# Side-chain substitutions in a nanobody against holo-[acyl-carrier-protein] synthase

The target is a holo-[acyl-carrier-protein] synthase from Planctomycetota, or possibly one domain of it. Its binding site is built mainly from helices bearing charged and aromatic residues, together with a loop.

Target sequence: MQVIGHGIDLVDVERIEDMLERHGTRFIERCFTVREQMYCESSPGSRSQRYAARFAAKEAVFKALGTGLVEGMAFSQIEVVREPDGRPWIQLQGRVSEVASNLGITQWQVSLSHIATHATASAIAQGAPPA

Starting nanobody (VHH): QVQLQESGGGLVQAGGSLRLSCAASGRTFSLNTMGWFRQAPGKEREFVAAINLRGGSTYDADSVKGRFAISRDNAKNTVYLQMNSLKPEDTAVYYCAASRSVLLTEDDFGVDYWGQGTQVTVSS

Predicted complex (target, then binder):
């Protein structure tokens, strides 16, 4: 089991607040799954931080892949899922899942953190690179 | 803060070619994606093409696929849009766009910085 890629991202919460305000549901629905939206919207006081952390996690995943955004990919194809104890993990779907599989990725390690002004995430892709 | 400067716009005959350039300056190390949008008179601004600055992958709008090609020169923090087989409907102001994220597609959500625009006019 090898590290195939590692991504980290740091996001201004204010930047995410601005995107939410200017673009509203169009931004939310294009970039976040329904389950992510339910979680972020459930706490008005931390809504922006929760969205920012998920945004940072998706950025970190793309950085770990090293491909950037290619045709057919979307942020909503990366879902940050919470375990009952609050531990995060990611689930991939669609074109993002296909690209990860082609790179030999079989599992992910993810960590998210935020303060009032910033959110950060780290994503480590693990697996067996193609020969 | 990043500044974007477009160049290369102008008047061209239908079927002709034009190459736009966009030079980025300032705190460019934070950028992940650069690209182009365009706006025709009376229409909404629309996505044209983008390039990821880490891996070099590109994404083109369907309306320009096969005719336009985005490329970059990382040494100069410059992105190019090669426009071939130009049509009158390509007439628009072309805006350079840059983002700190990979999110630069048909929507402009992820755009952090805009250029001032350069006019492209395709005569029939």
């Amino acid at each position: 089991m090898q590290v195939i890629g590692h991504g980290i991202d740091l996001v201004d919460v204010e930047r995410i607040e601005d995107m939410l305000e200017r673009h509203g549901t169009r931004f939310i629905e294009r970039c976040f799954t329904v389950r992510e939206q339910m979680y972020c919207e459930s706490s008005p006081g931390s809504r922006s931080q929760r969205y920012a952390a998920r945004f940072a996690a998706k950025e970190a995943v793309f950085k770990a892949l090293g491909t950037g955004l290619v045709e057919g990919m979307a942020f909503s194809q990366i879902e940050v899922v919470r375990e009952p104890d609050g531990r995060p993990w990611i689930q991939l779907q669609g074109r993002v899942s296909e690209v990860a599989s082609n790179l030999g990725i079989t599992q992910w390690q993810v960590s998210l953190s935020h303060i009032a002004t910033h959110a950060t995430a780290s994503a480590i892709a693990q697996g067996a690179p193609p020969a | 803060q990043v500044q974007l400067q477009e160049s290369g716009g102008g008047l061209v005959q239908a079927g002709g070619s034009l190459r736009l350039s966009c030079a980025a300056s300032g705190r460019t190390f934070s950028l992940n994606t650069m690209g182009w949008f365009r706006q025709a008179p009376g229409k909404e601004r629309e996505f044209v093409a983008a390039i990821n600055l880490r891996g070099g992958s590109t994404y083109d709008a369907d309306s320009v696929k096969g005719r336009f090609a985005i490329s970059r020169d990382n040494a100069k923090n410059t992105v190019y849009l090669q426009m071939n087989s130009l049509k009158p409907e390509d007439t628009a102001v072309y805006y350079c766009a840059a983002s700190r994220s990979v999110l630069l597609t048909e929507d402009d959500f992820g755009v952090d910085y805009w250029g001032q625009g350069t006019q492209v006019t395709v005569s029939s």

All structures and binding outcomes described here come from computation, not experiment. Numbering is sequential along each chain and follows no antibody scheme.

In the starting model, the binder's CDR3 makes most of the contacts, placing Val102, Leu103 and Phe109 against hydrophobic groups and pairing aspartates with target arginines. CDR2 and the adjoining framework meet the target loop that spans Gly66 to Glu71.

## T105I

T105I on the binder lowers predicted binding relative to the starting design, which remains the running best. Thr105 rests against target Leu69, whereas isoleucine finds no stable partner, and binder Ser101 and Val102 also lose packing. The added hydrophobic bulk appears to unsettle CDR3.

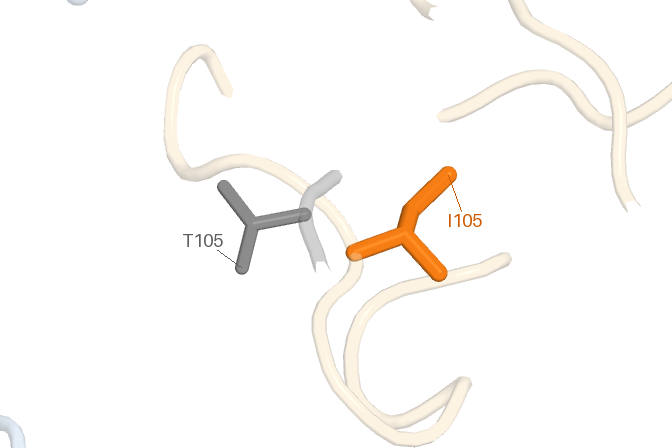
T105I, with the old binder laid onto the new pose, the old side chain gray and the new one orange; target residues, blue in other close-ups, are too distant to be drawn. Only one of the repeated predictions is pictured each time, with dashes for its possible hydrogen bonds; the description keeps to bonds found in a majority of the models.

## D112Y

With D112Y, the binder is expected to bind less tightly. Tyrosine packs against target Arg15 but gives up the salt bridge that aspartate makes with it. New hydrogen bonds from the binder backbone to Arg15 apparently cannot offset the lost charge pair and reduced packing by binder Ser101.

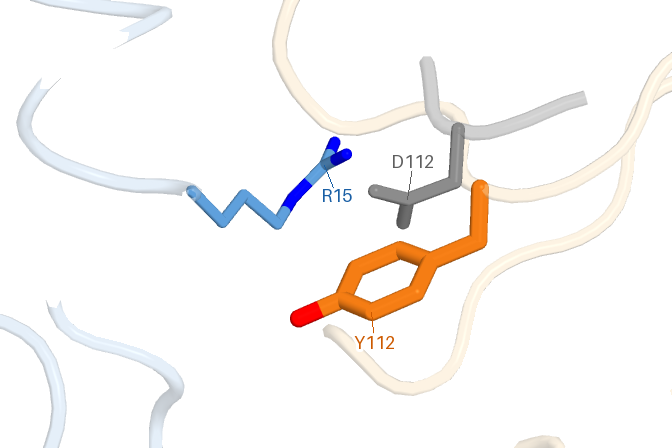
D112Y beside target Arg15.

## R100W/D107Y

The mutant R100W/D107Y registers a fall in predicted affinity. Binder Arg100 originally forms a salt bridge with target Asp12, and Asp107 with target Arg26 and Arg30. Trp100 makes no lasting contact, while Tyr107 only lies against Arg30. Lost charge pairing is a likely cause, although the cost cannot be divided between the substitutions.

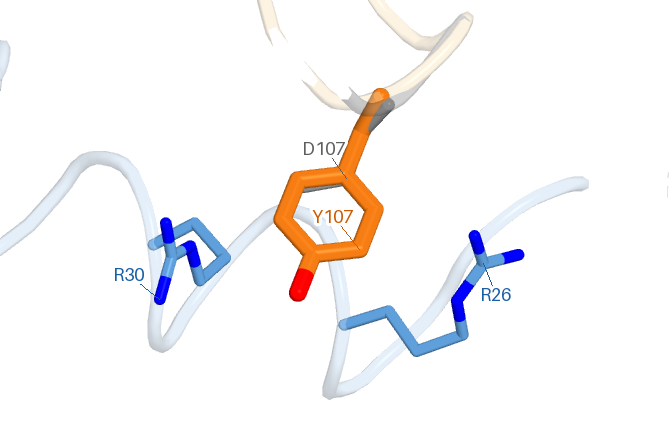
D107Y with target Arg26 and Arg30.

## F109I

F109I on the binder raises predicted binding, and this mutant becomes the running best. Isoleucine meets the same target residues as phenylalanine: His23, Arg26, Phe27 and Arg30. Nearby, binder Thr105 gains a hydrogen bond to Arg30, while Asp107 loses its salt bridge to Arg26. This exchange does not clearly explain the gain.

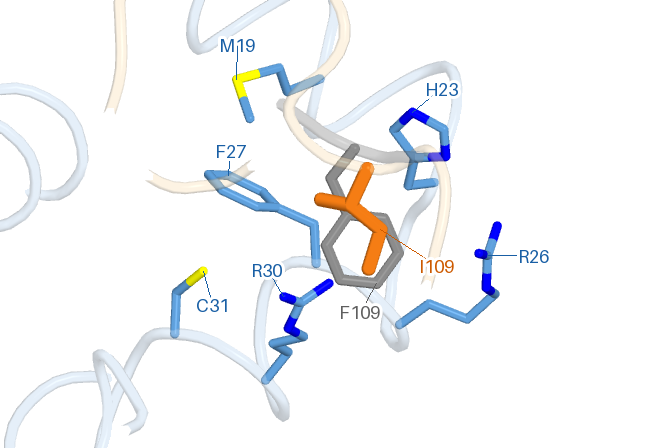
F109I among target Met19, His23, Arg26, Phe27, Arg30 and Cys31.

## G55V

With G55V, the binder is expected to bind more tightly, so the running best becomes G55V/F109I. Gly55 in CDR2 has no persistent target contact, whereas valine brushes target Gly66, Thr67 and Gly68. It may cover a little more of that loop or stiffen CDR2, but such light contacts leave the reason uncertain.

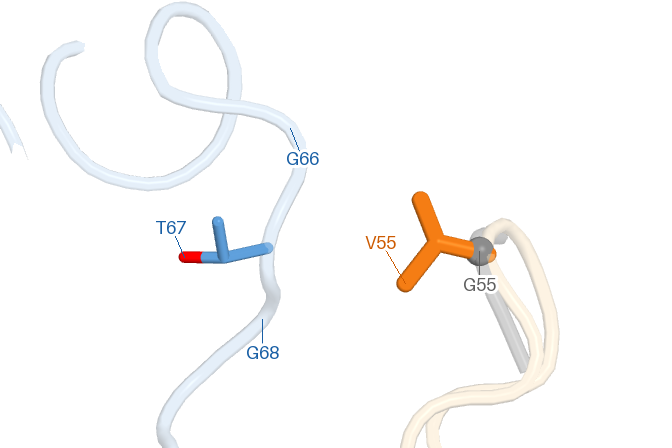
G55V beside target Gly66, Thr67 and Gly68.

## I109F

The reversion I109F shows essentially unchanged predicted affinity, and the running best keeps isoleucine. The ring retains isoleucine's partners and also reaches target Cys31. However, binder Tyr59 leaves target Val70, and binder Thr105 loses its hydrogen bond to target Arg30, so gains and losses may cancel.

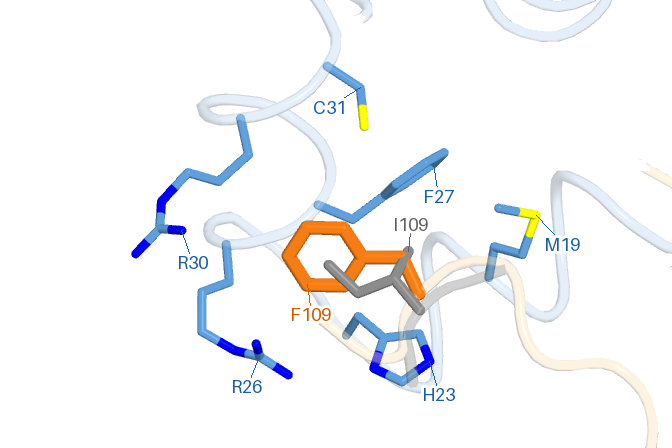
I109F among target Met19, His23, Arg26, Phe27, Arg30 and Cys31.

## S101N

S101N on the binder brings predicted binding below that of the running best. Serine hydrogen-bonds to target Arg15 and Glu59, and asparagine keeps only the bond to Arg15. It reaches target Phe75, while binder Val102 loses both that residue and target Leu69. Although CDR2 gains contacts, the larger side chain seems to displace its hydrophobic neighbour.

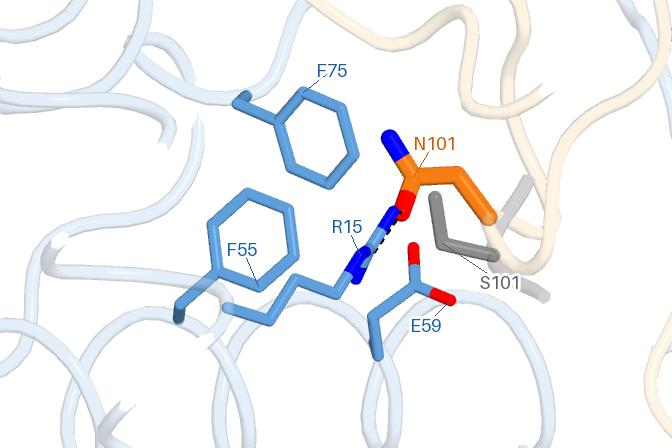
S101N with target Arg15, Phe55, Glu59 and Phe75.

## S101P

With S101P, the binder is expected to bind far less tightly. Proline sits against target Arg15 and Phe55 but makes neither of serine's hydrogen bonds. The salt bridge from binder Arg100 to target Asp12 and the contact of Val102 with target Leu69 also disappear, suggesting that the rigid ring distorts the loop on both sides.

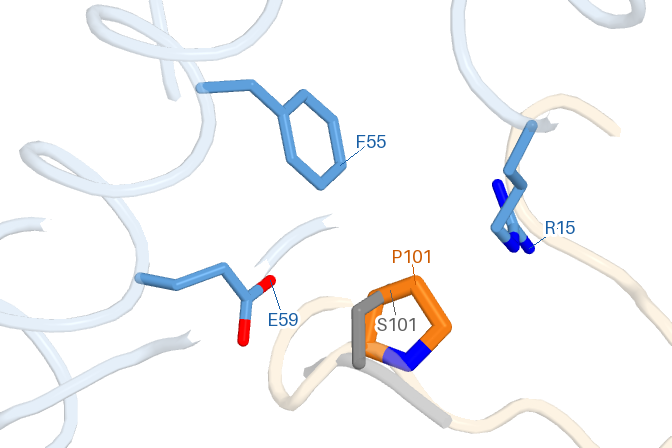
S101P with target Arg15, Phe55 and Glu59.

## S101G/I109F

The mutant S101G/I109F registers a rise in predicted affinity, and both substitutions are carried forward alongside G55V. Gly101 gives up serine's hydrogen bonds and only grazes target Arg15 and Glu59, but the backbone of binder Gly110 now bonds to Arg15. Phe109 again adds target Cys31. Since I109F alone is neutral, the gain probably comes from glycine, by itself or in concert with the ring. A small, flexible residue may let CDR3 settle more comfortably.

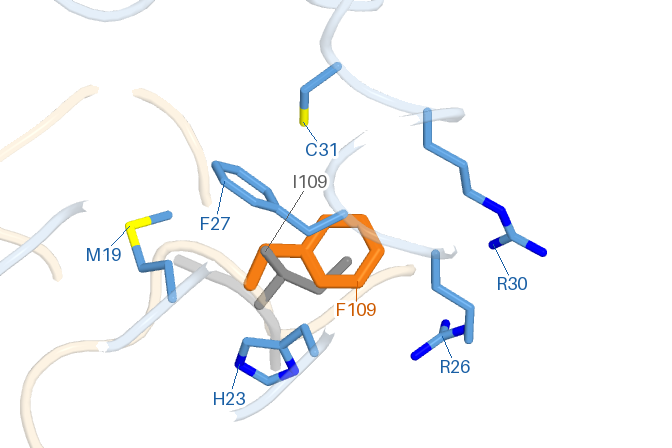
I109F in the double mutant, among target Met19, His23, Arg26, Phe27, Arg30 and Cys31.

## D112N

D112N on the binder reduces predicted binding against the new running best. Asparagine is similar in size to aspartate but neutral, and the salt bridge to target Arg15 dwindles to a glancing contact. Binder Lys65 also loses its pairing with target Glu71. Together with D112Y, this suggests that position 112 needs its negative charge.

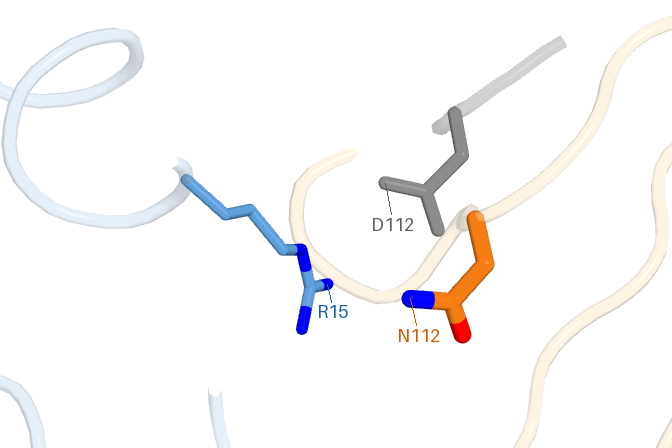
D112N beside target Arg15.

## S57T

With S57T, the binder is expected to bind about as tightly, and serine is retained. Both residues hydrogen-bond to the backbone of target Thr67. Threonine preserves the hydroxyl, and its extra methyl group appears to add nothing.

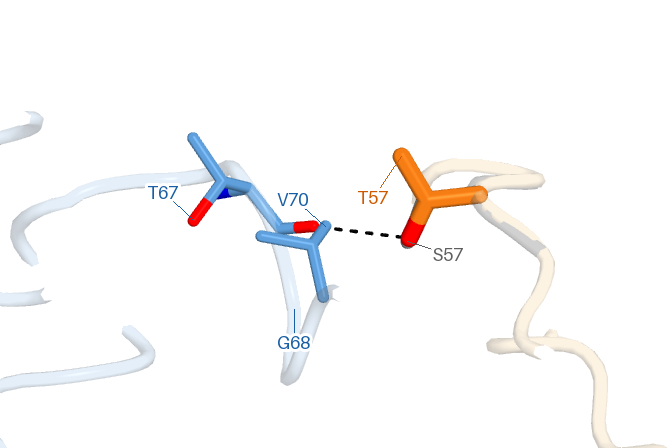
S57T with target Thr67, Gly68 and Val70.

## L103F/D107E

The mutant L103F/D107E shows a large drop in predicted affinity. Phe103 keeps leucine's contacts with target Phe55 and Phe75 and adds Phe27, Cys31 and a backbone hydrogen bond to Glu59. Glu107 stays paired with target Arg26 but cedes the Arg30 salt bridge to binder Glu106. Meanwhile, binder Val102 loses target Leu69, and Phe109 loses Cys31. The larger residues may crowd their neighbours, though this mutant cannot separate their effects.

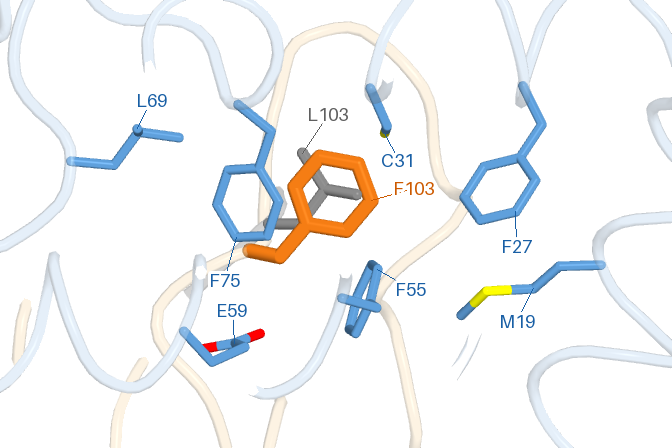
L103F in the double mutant, with target residues including Phe27, Cys31, Phe55, Glu59 and Phe75.

## L103F

L103F alone on the binder lowers predicted binding relative to the running best. The ring leaves target Phe55 and lies against Phe62, Leu69, Met73, Ala74 and Phe75. Binder Val102 shifts from Phe75 toward target Lys63 and Gly68. Phenylalanine seems to take over space that valine fills well, so a wider spread of contacts need not mean a better fit.

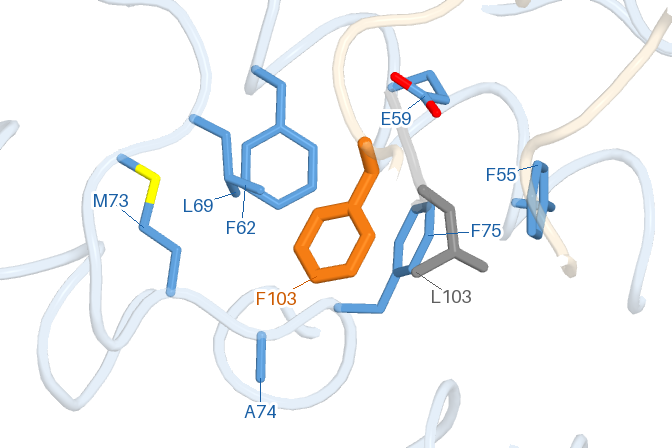
L103F with target Phe55, Glu59, Phe62, Leu69, Met73, Ala74 and Phe75.

## V102W

With V102W, the binder is expected to bind much less tightly. Valine nestles among target Phe62, Leu69 and Phe75. Tryptophan keeps Phe62 and the backbone hydrogen bond to target Glu59, but trades the other two for Lys63. Binder Leu103 also moves off target Phe55, suggesting that the indole is too large for this pocket and rearranges the loop.

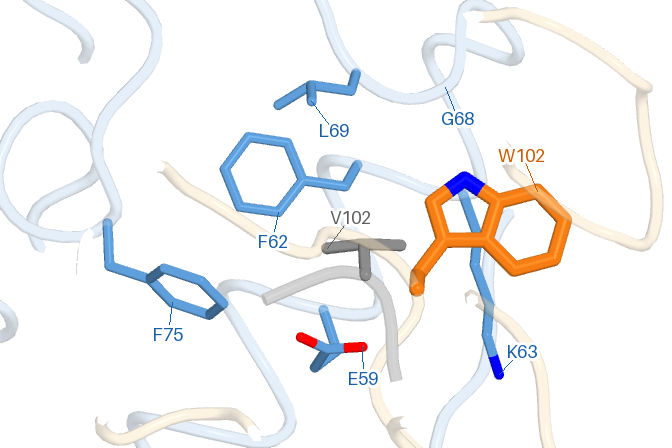
V102W with target Glu59, Phe62, Lys63, Gly68, Leu69 and Phe75.

## S99D/F109I

The mutant S99D/F109I registers a steep fall in predicted affinity. Ser99 lightly touches target Arg15, yet aspartate forms no salt bridge or other stable contact with the target. Ile109 loses target Cys31, and binder Tyr59 and Lys65 both disengage from target Glu71. Because isoleucine is tolerated in earlier designs, Asp99 is the likelier cause, but it is not tested alone.

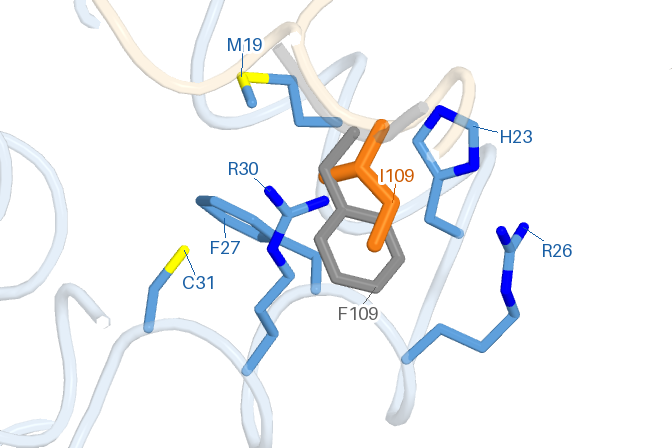
F109I in the double mutant, among target Met19, His23, Arg26, Phe27, Arg30 and Cys31.

## S57Y

S57Y on the binder takes predicted binding far below that of the running best. Tyrosine lies along target Gly66, Thr67 and Gly68, and the hydrogen bond moves from the backbone of Thr67 to that of Gly66. Given that threonine is tolerated, a short hydroxyl side chain seems to suit this position, although the contacts do not explain the size of the loss.

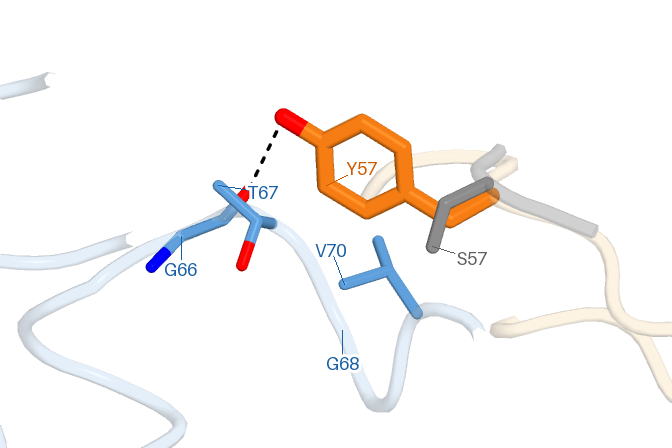
S57Y with target Gly66, Thr67, Gly68 and Val70.

## G101N/L103F

With G101N/L103F, the binder is expected to bind far less tightly. Unlike glycine, Asn101 hydrogen-bonds to target Arg15 and packs against Phe55 and Glu59, while Phe103 again moves from Phe55 toward target Phe62 and Leu69. Binder Val102 loses target Leu69 and Phe75. Each new residue is also unfavorable in an earlier single mutant, and both plausibly crowd the valine.

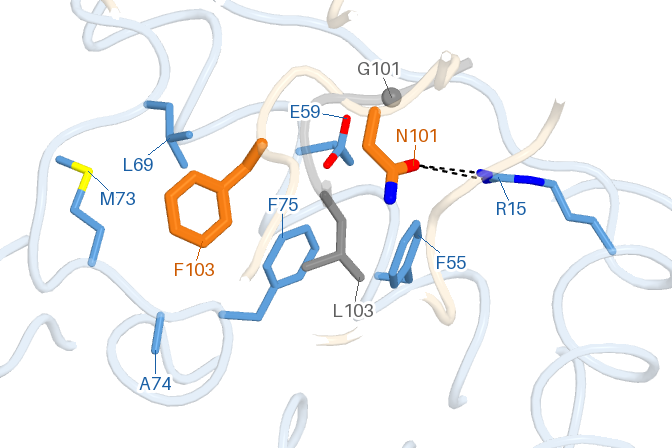
G101N and L103F with target Arg15, Phe55, Glu59, Leu69, Met73, Ala74 and Phe75.

## The final design, G55V/S101G

The best design overall differs from the start by G55V/S101G, position 109 having returned to phenylalanine. Its predicted binding is far better than that of the starting nanobody, and its interface is modelled with confidence.

Final sequence: QVQLQESGGGLVQAGGSLRLSCAASGRTFSLNTMGWFRQAPGKEREFVAAINLRVGSTYDADSVKGRFAISRDNAKNTVYLQMNSLKPEDTAVYYCAASRGVLLTEDDFGVDYWGQGTQVTVSS

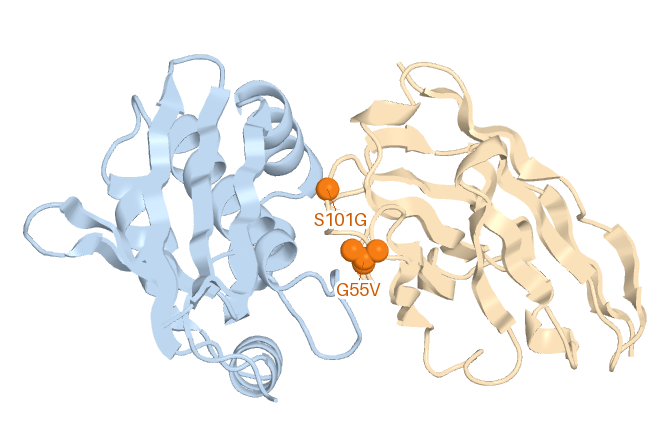
The final complex, with the target pale blue, the binder pale orange and the side chains that differ from the start shown as orange spheres.

Against this target, the predictions favor a hydrophobic CDR3 tip of moderate size. Binder Val102 fits among target Phe62, Leu69 and Phe75 while its backbone bonds to Glu59, and Leu103 covers target Phe55 and Phe75. Position 109 accepts phenylalanine or isoleucine against the helical surface around target Phe27. Glycine appears best among the residues tried at 101.

Around this core, the models favor complementary charges, pairing binder Arg100 with target Asp12, Asp107 with target Arg26 and Arg30, Asp112 with target Arg15, and Lys65 with target Glu71. In CDR2 they favor valine over glycine at 55, and serine or threonine at 57.

The predictions argue against aromatic residues at binder positions 57, 102 and 103, asparagine or proline at 101, isoleucine at 105, and neutral replacements for salt-bridging residues. Extra bulk is best avoided wherever its new contacts come at the expense of a neighbour's fit.